# A minibinder for 7,8-dihydroneopterin aldolase

The target is bacterial 7,8-dihydroneopterin aldolase.

Target sequence: MMPDTNNYIELAGMEFFSYHGHYDEEQIVGNRFVVDLKVNADFSRASLSDDLFDTVDYQELYSIVAEEMAIPSKLLESVAKRIIERLKKRYPQVKGATLSISKLNPSLGGQVGAARIVFSY

Starting binder sequence: SDSKAFMGDFDIALAAYRQGDSRTMRDALARMAKTVKATKSPNKEEAKALFKEMAAKMSLNIGTPNFKAAEKGILARYRKIVAILREGD

The predicted pose of the binder on its target:
């Protein structure tokens, strides 16, 4: 089954300096992270009224991401799950979202630009 | 010794910072974090806090116009950390 629409709201390129990491030294040094969040949205009411407050609030989406990114975790998957859980609770009308969390220049023993996880619902 | 290992890794990190080489700098910082975590100094928690501040300043300023201006604060913290690590050598 294909989705009925490709419409979504996206906060792209949200930048954080956070202390996530499997190893203790990663949680001391910190790292730069980039988060992208796409939220499937019904724009029919917002496009008629030009009022985004009736659909999904950009500032609230950012706040959810920022708050969870500020809580150090060993696994980025744990951070992603917390963000997704809060999105589902706050916006039960939203039937899908895609979250990408990228750790820049990860310490993997080689030259790697980013380690990224992607969660969808 | 812990202080000597830390100082050698800092030489690498600082050179990389000045060149905008984030990967080299971050690899050296990770090794330095291990050294600080392992110290037997009675002021270990102070060293960890100073190191965290120093590492953040380096990470936030590398490759920016302010990189040279930020060096003064980086070096001040480095010197305090080395003094603490020497207590644990």
């Amino acid at each position: 089954m294909m989705p009925d629409t490709n419409n979504y709201i996206e906060l792209a390129g949200m930048e954080f300096f956070s202390y996530h990491g499997h190893y203790d030294e990663e949680q001391i040094v910190g790292n730069r992270f980039v988060v992208d969040l796409k939220v499937n949205a019904d724009f029919s009411r917002a496009s008629l009224s030009d009022d985004l407050f009736d659909t999904v609030d950009y500032q609230e989406l950012y706040s959810i991401v920022a708050e969870e990114m500020a809580i150090p975790s060993k696994l980025l998957e744990s951070v992603a799950k917390r963000i997704i859980e809060r999105l589902k609770k706050r916006y039960p009308q939203v039937k899908g979202a895609t979250l990408s969390i990228s750790k820049l220049n990860p310490s993997l023993g080689g030259q790697v630009g980013a380690a990224r996880i992607v969660f969808s619902y | 010794s812990d202080s000597k290992a830390f100082m050698g890794d800092f030489d690498i990190a600082l050179a990389a910072y000045r060149q905008g080489d984030s990967r080299t700098m971050r690899d050296a910082l990770a090794r330095m974090a291990k050294t600080v975590k392992a110290t037997k100094s009675p002021n270990k928690e102070e060293a960890k806090a100073l190191f965290k501040e120093m590492a953040a300043k380096m990470s936030l300023n590398i490759g920016t116009p302010n990189f040279k201006a930020a060096e003064k604060g980086i070096l001040a913290r480095y010197r305090k950390i080395v003094a603490i690590l020497r207590e644990g050598d």

Every structure and outcome here is predicted by computation, and none has been measured in an experiment.

## Helix 2 beside the target's Gly30 and Asn105

The binder's Arg26 hydrogen-bonds to the backbone of the target's Gly30 and rests against its Asn31. What happens if we change arginine 26 to lysine?

Prediction: Predicted affinity falls, and the candidate cannot be placed reliably on the target. Lysine keeps the positive charge, so charge alone is probably not what arginine contributes. The starting design remains the running best, and each candidate is made from it until one surpasses it.

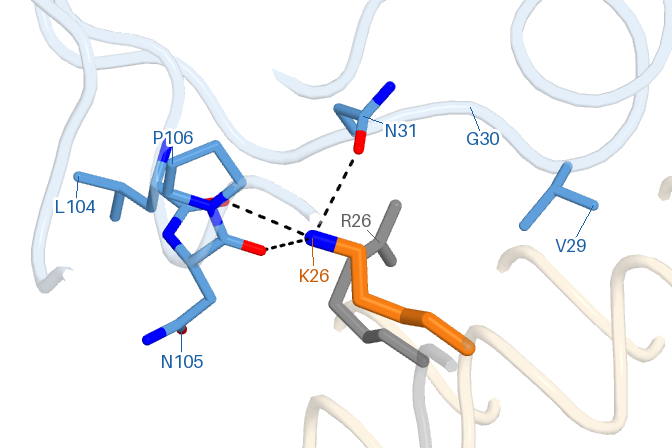
Arginine 26 to lysine, with the old side chain in gray, the new one in orange, and target residues including Gly30, Asn31 and Asn105 in blue. Throughout, dashed lines are the polar contacts of just the one model drawn; the text counts only contacts that most of the models share.

A turn earlier in the same helix, the binder's Ser22 hydrogen-bonds to the target's Asn105. How does serine 22 to tyrosine fare?

Prediction: Predicted affinity holds about level, and the edit is not kept. Tyr22 trades that bond for contact with the target's Arg32. The binder's Arg26 gains bonds to the target's Asn31 and Asn105 backbone but loses the one to Gly30, while the binder's Ala33 and Ala55 lose touch with the target's Ile28 and Val29, respectively. Gains and losses appear to cancel.

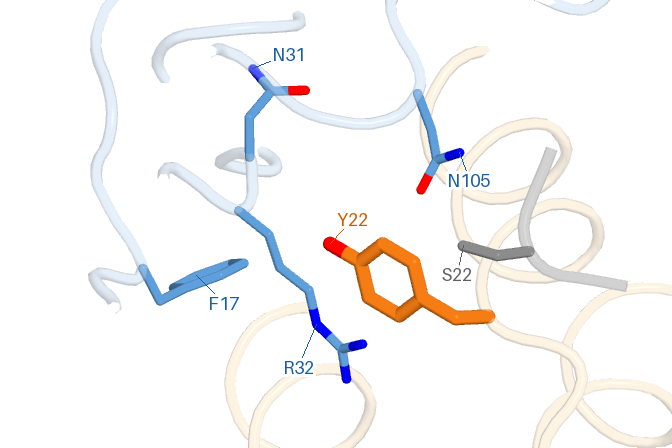
Serine 22 to tyrosine, with the target's Phe17, Asn31, Arg32 and Asn105.

Return to the binder's Arg26 and its contacts with the target's Gly30 and Asn31. What would you expect from arginine 26 to serine?

Prediction: Predicted affinity falls sharply, with no dependable bound arrangement. Serine can form hydrogen bonds, but it is probably too short to reach arginine's partners.

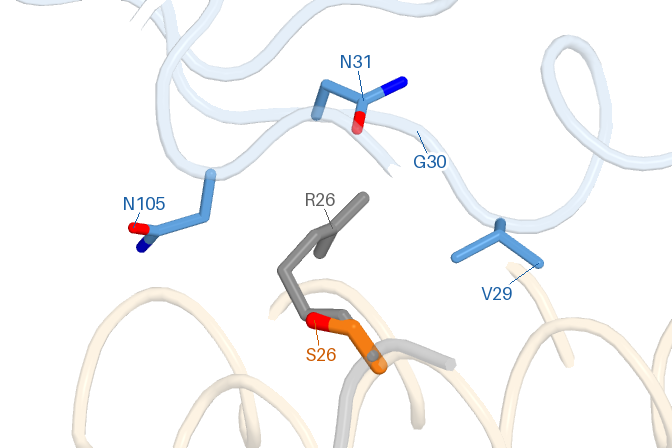
Arginine 26 to serine, with the target's Gly30, Asn31 and Asn105.

## Around the target's Ile28, Val29 and Phe17

On helix 3, the binder's Ala55 sits against the target's Val29. What does alanine 55 to leucine do?

Prediction: There is a large fall in predicted affinity, and the binder's placement becomes uncertain. Both side chains are hydrophobic, so size is the likely problem: a space that suits a methyl group may not admit leucine.

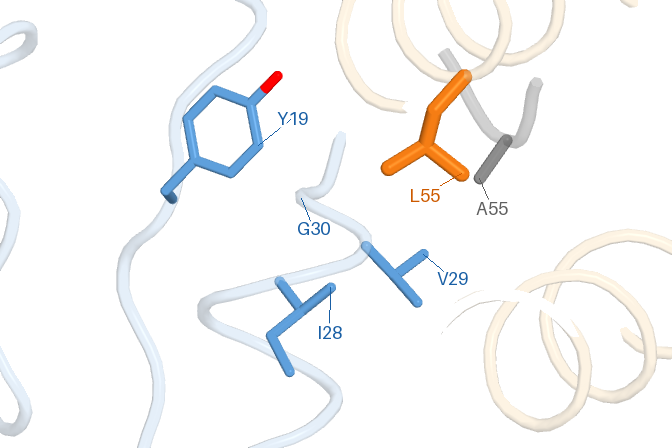
Alanine 55 to leucine, with the target's Tyr19, Ile28 and Val29.

The ring of the binder's Phe51 lies against the target's Ile28 and Val29. Where does phenylalanine 51 to serine leave us?

Prediction: Predicted affinity falls. No trustworthy complex emerges, but a small polar side chain would presumably fail to cover the hydrophobic surface that the ring shields from water.

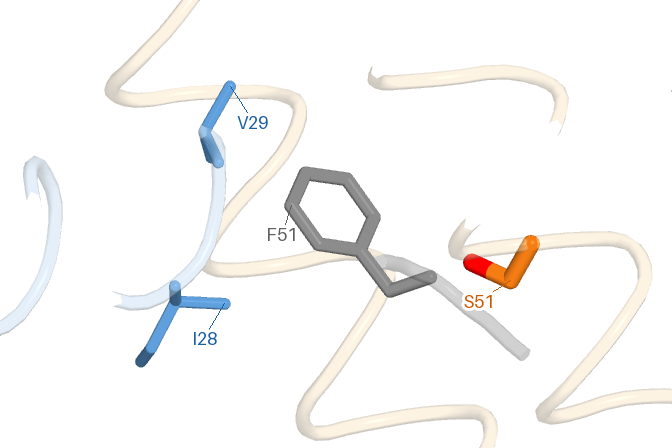
Phenylalanine 51 to serine, with the target's Ile28 and Val29.

From helix 2, the binder's Leu29 also touches the target's Val29. What follows from leucine 29 to histidine?

Prediction: Predicted affinity falls, and it is unclear how the candidate would sit. A flat, polar ring is probably a poorer partner than leucine for the target's nonpolar valine.

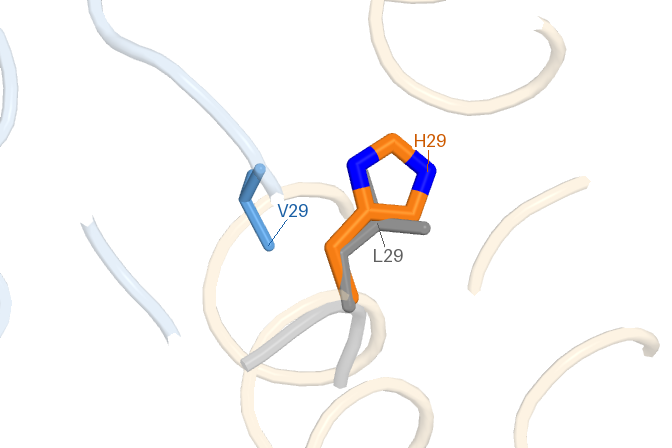
Leucine 29 to histidine on the binder, with the target's Val29.

Take the same binder leucine, again facing the target's Val29. What about leucine 29 to valine?

Prediction: Predicted affinity falls steeply, without a settled binding position. Hydrophobic character alone is evidently not enough. Valine is shorter and branches next to the backbone, which suits a helix less well, so both edits here suggest that leucine's reach and shape matter.

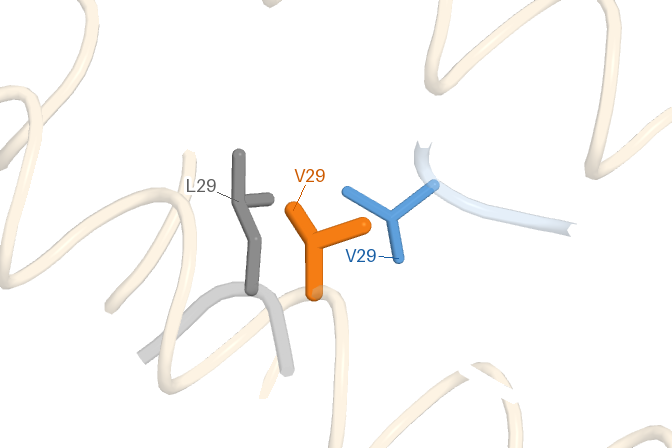
Leucine 29 to valine on the binder, with the target's Val29.

The binder's Leu60, on helix 3, leans on Phe17 in a strand of the target. How does the design respond to leucine 60 to aspartate?

Prediction: Predicted affinity falls a long way, and the complex is poorly defined. A short, charged side chain is costly to strip of water and probably offers the aromatic ring little in return.

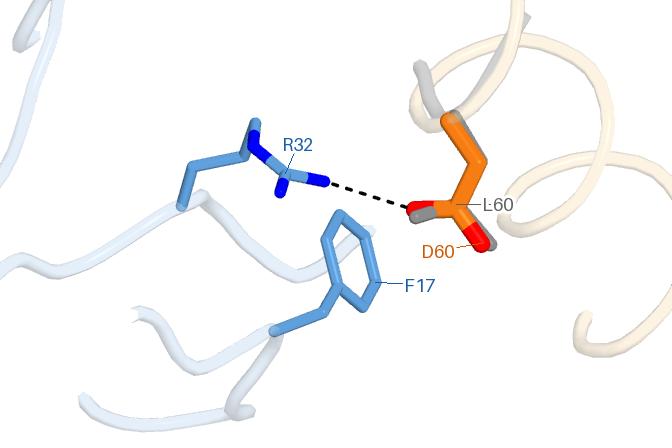
Leucine 60 to aspartate, with the target's Phe17 and Arg32.

The binder's Ala33, on helix 2, meets Glu25 and Ile28 in a helix of the target. Which way does alanine 33 to leucine move things?

Prediction: The fall in predicted affinity is large, and no convincing fit is found. As at binder position 55, the chains may approach too closely to leave room for leucine.

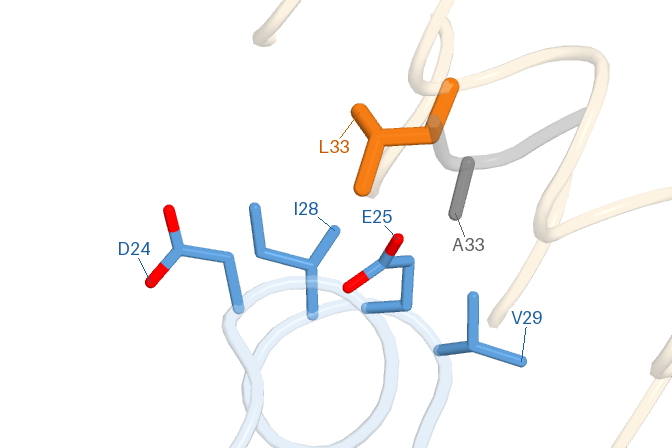
Alanine 33 to leucine, with the target's Asp24, Glu25, Ile28 and Val29.

## The target's Asn31 and its aromatic residues

The binder's Arg26 still bonds to the target's Gly30 backbone and touches its Asn31. What comes of arginine 26 to tyrosine?

Prediction: Predicted affinity falls, leaving the binding geometry in doubt. Tyrosine is long and has a polar tip, but its rigid ring may not bring that tip to where arginine bonds.

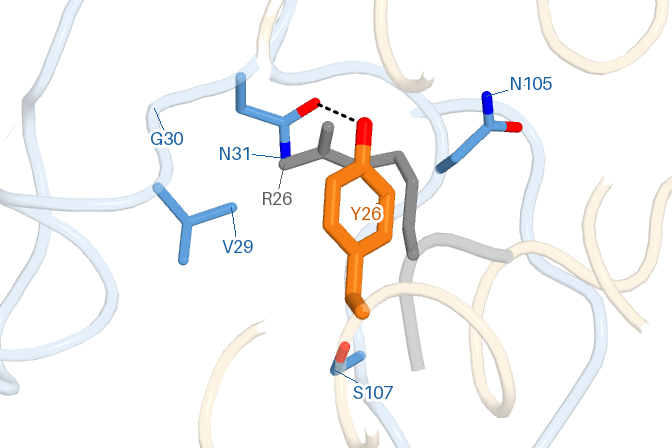
Arginine 26 to tyrosine, with the target's Gly30, Asn31, Asn105 and Ser107.

On helix 3, the binder's Lys52 lies along the target's Tyr19 and Ile28. What is your guess for lysine 52 to phenylalanine?

Prediction: Predicted affinity falls heavily. An aromatic ring looks reasonable beside these neighbours, and there are no reliable new contacts to explain the result. Perhaps lysine's flexible chain fits where a broad ring cannot.

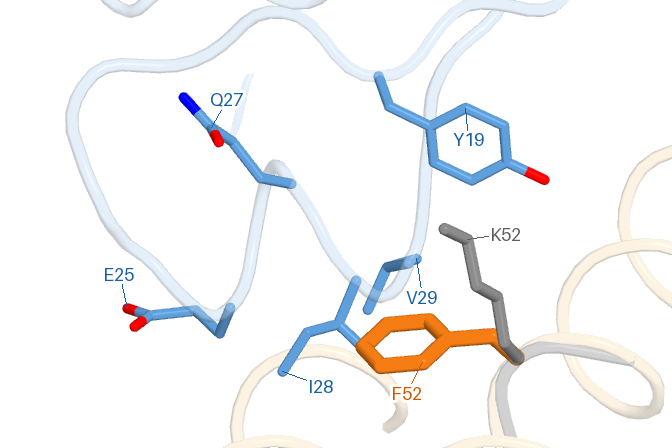
Lysine 52 to phenylalanine, with the candidate laid onto the earlier design's pose beside the target's Tyr19, Glu25 and Ile28.

Consider again the binder's Leu60, against the target's Phe17. What happens with leucine 60 to tryptophan?

Prediction: Predicted affinity falls far below that of the running best, and the binder has no clear seat. Aromatic rings can stack, but tryptophan may be too bulky for this spot.

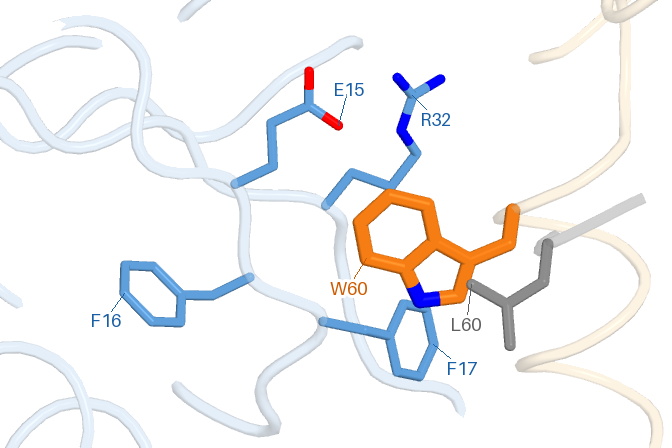
Leucine 60 to tryptophan, with the target's Glu15, Phe16, Phe17 and Arg32.

At that same contact with the target's Phe17, how does leucine 60 to glutamine compare with the running best?

Prediction: Predicted affinity falls, though less than with aspartate or tryptophan, and placement is again unsure. Glutamine is uncharged and near leucine in size, which may soften the loss. The position seems to prefer a medium-sized hydrophobic side chain.

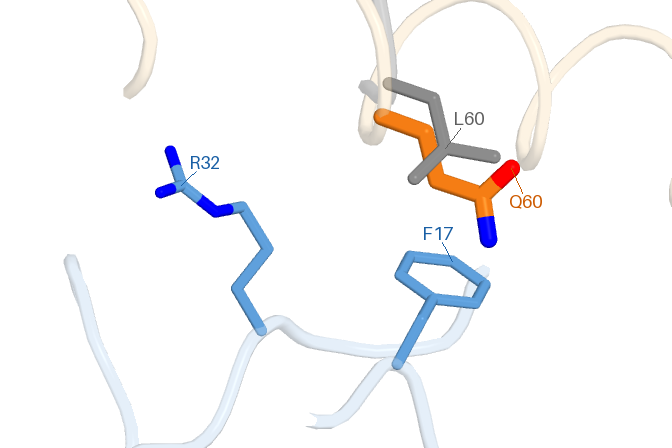
Leucine 60 to glutamine, with the target's Phe17 and Arg32.

Now go back to where the binder's Arg26 meets the target's Gly30 backbone and Asn31. What does arginine 26 to histidine bring?

Prediction: It brings a fall in predicted affinity and no well-defined complex. In this design, the shorter histidine apparently cannot stand in for arginine. The starting design is still the running best.

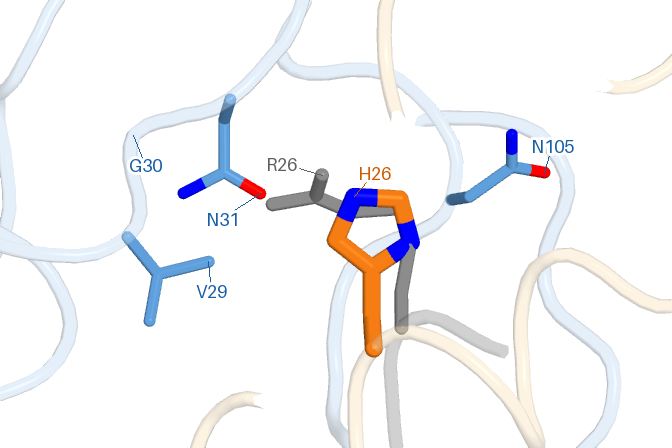
Arginine 26 to histidine, with the target's Gly30, Asn31 and Asn105.

## The target's loops and the Phe17 strand

The binder's Arg23, on helix 2, touches Gln111 in a loop of the target. What do you expect of arginine 23 to glutamine?

Prediction: Predicted affinity rises, and this candidate becomes the running best. Gln23 keeps the contact with Gln111, adds one with the target's Asn105, and hydrogen-bonds to the backbone of its Pro106. Loops often leave backbone groups free for bonding, and glutamine's amide probably sits at a suitable distance to use one.

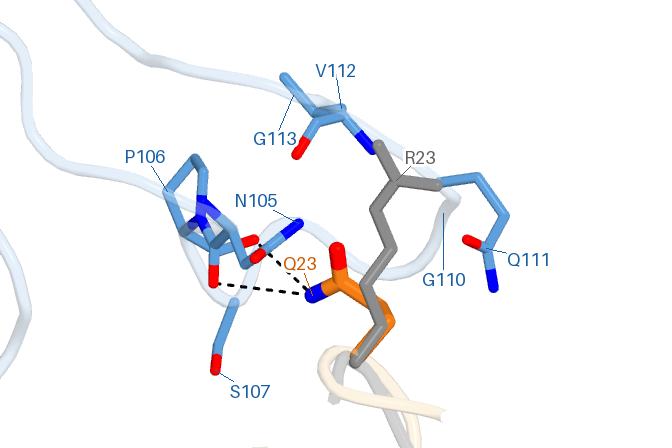
Arginine 23 to glutamine, with the target's Asn105, Pro106 and Gln111.

With Gln23 carried forward, turn to the binder's Ser59, which touches the target's Phe17 from helix 3. How does serine 59 to glutamine fare?

Prediction: Predicted affinity rises, so the edit joins the running best. Gln59 stays against Phe17 and adds a hydrogen bond to the backbone of the target's Val29. Elsewhere, the binder's Arg26 gains bonds to the target's Asn31 and Asn105 backbone. The binder's Lys52 picks up contact with the target's Ile28, and the binder's Ala55 loses contact with the target's Val29. Glutamine's longer reach is the likely benefit, perhaps helped by these shifts.

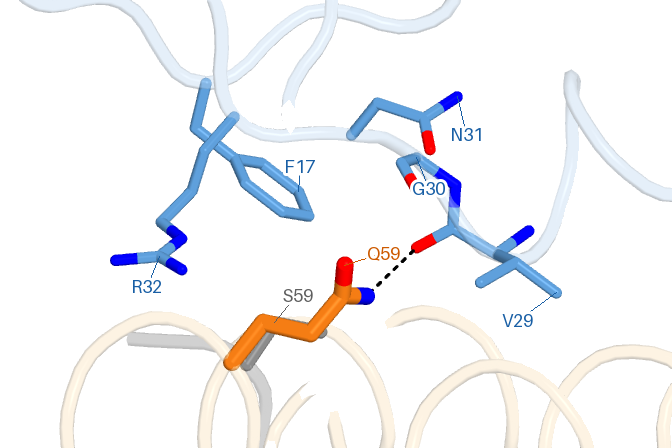
Serine 59 to glutamine, with the target's Phe17, Val29, Gly30 and Asn31.

In the running best, which carries Gln23 and Gln59, the binder's Arg26 bonds to the backbone at the target's Gly30 and Asn105, and both touches and bonds to its Asn31. What does arginine 26 to histidine do in this setting?

Prediction: Predicted affinity is essentially unchanged, so arginine stays. His26 bonds to the target's Gly30 backbone, Asn31 and Ser107, though not to Asn105, and the binder's Lys37 gains contact with the target's Glu25. The same edit lowers predicted affinity in the starting design. Possibly the two glutamines steady the binder enough for histidine to find partners, a reminder that an edit's effect depends on the rest of the sequence.

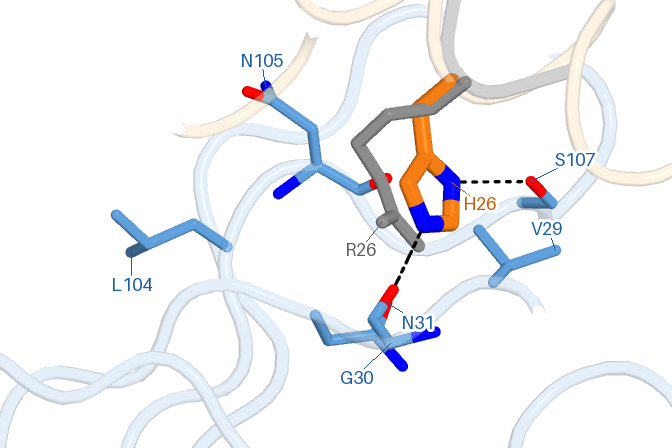
Arginine 26 to histidine, with the target's Gly30, Asn31, Asn105 and Ser107.

## Helix 2 against the target's helix

The binder's Ala30 only grazes the target's Glu25 and Val29. What happens if we change alanine 30 to methionine?

Prediction: Predicted affinity rises, and the candidate takes over as the running best. Met30 lies against the target's Glu25, Glu26 and Val29, and the binder's Lys37 gains a salt bridge to Glu25. The flexible methionine probably fills spare room over the valine and the carbon stems of the glutamates. Compare the binder's Ala33 and Ala55, which are already in full contact in the starting design and do not tolerate leucine there.

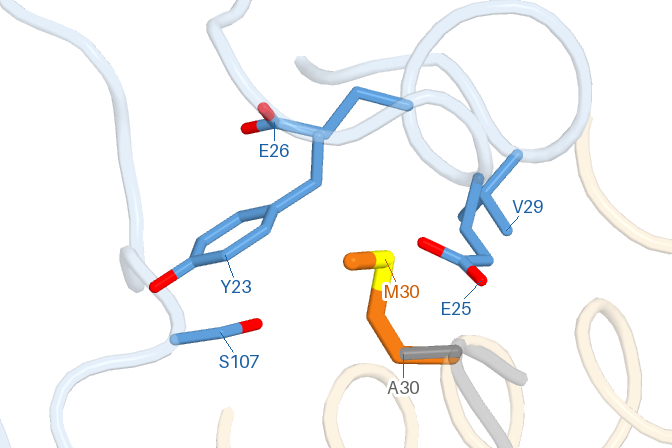
Alanine 30 to methionine, with the target's Glu25, Glu26 and Val29.

## The whole interface

The best design of the series combines arginine 23 to glutamine, serine 59 to glutamine and alanine 30 to methionine. Its predicted affinity is far above that of the start, and its interface is modelled with confidence.

Final binder sequence: SDSKAFMGDFDIALAAYRQGDSQTMRDALMRMAKTVKATKSPNKEEAKALFKEMAAKMQLNIGTPNFKAAEKGILARYRKIVAILREGD

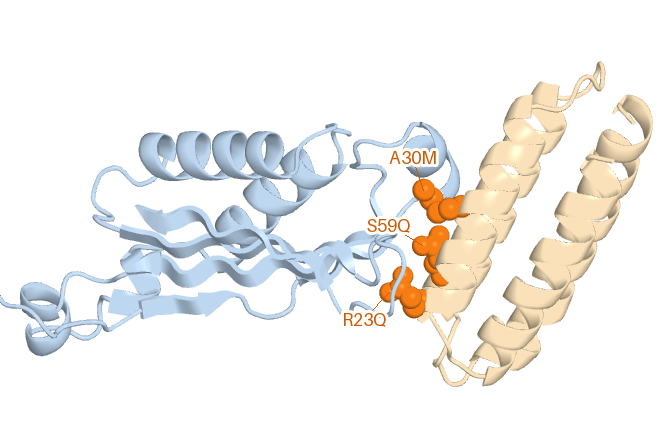
The whole final complex, with the target in pale blue, the binder in pale orange, and the side chains that differ from the start as orange spheres.

So what does this target want from a binder? The predictions favor closely fitted hydrophobic side chains around the target's Ile28 and Val29, supplied by the binder's Leu29, Met30 and Phe51. At the target's Phe17 they favor leucine at binder position 60, with the binder's Ala56 and Gln59 alongside.

They also favor polar side chains long enough to reach the target's backbone. In the final design, the binder's Gln23 bonds to it at Asn105, Pro106 and Val112, the binder's Arg26 at Gly30 and Asn105, and the binder's Gln59 at Val29. Arginine is the safest choice at position 26, with histidine matching it only in the design that has both glutamines.

Lysines complete the modelled interface. The binder's Lys52 lies along the target's Tyr19 and Ile28. The binder's Lys34 touches the target's Glu25, and the binder's Lys37 forms salt bridges with the target's Asp24 and Glu25, although no candidate tests either of those two positions.

The predictions argue against leucine in place of the binder's small Ala33 or Ala55, phenylalanine at position 52, tryptophan at 60, valine at 29, and polar or charged replacements at 29, 51 and 60. They favor a longer side chain where it has room to lie against the target or a backbone group to reach.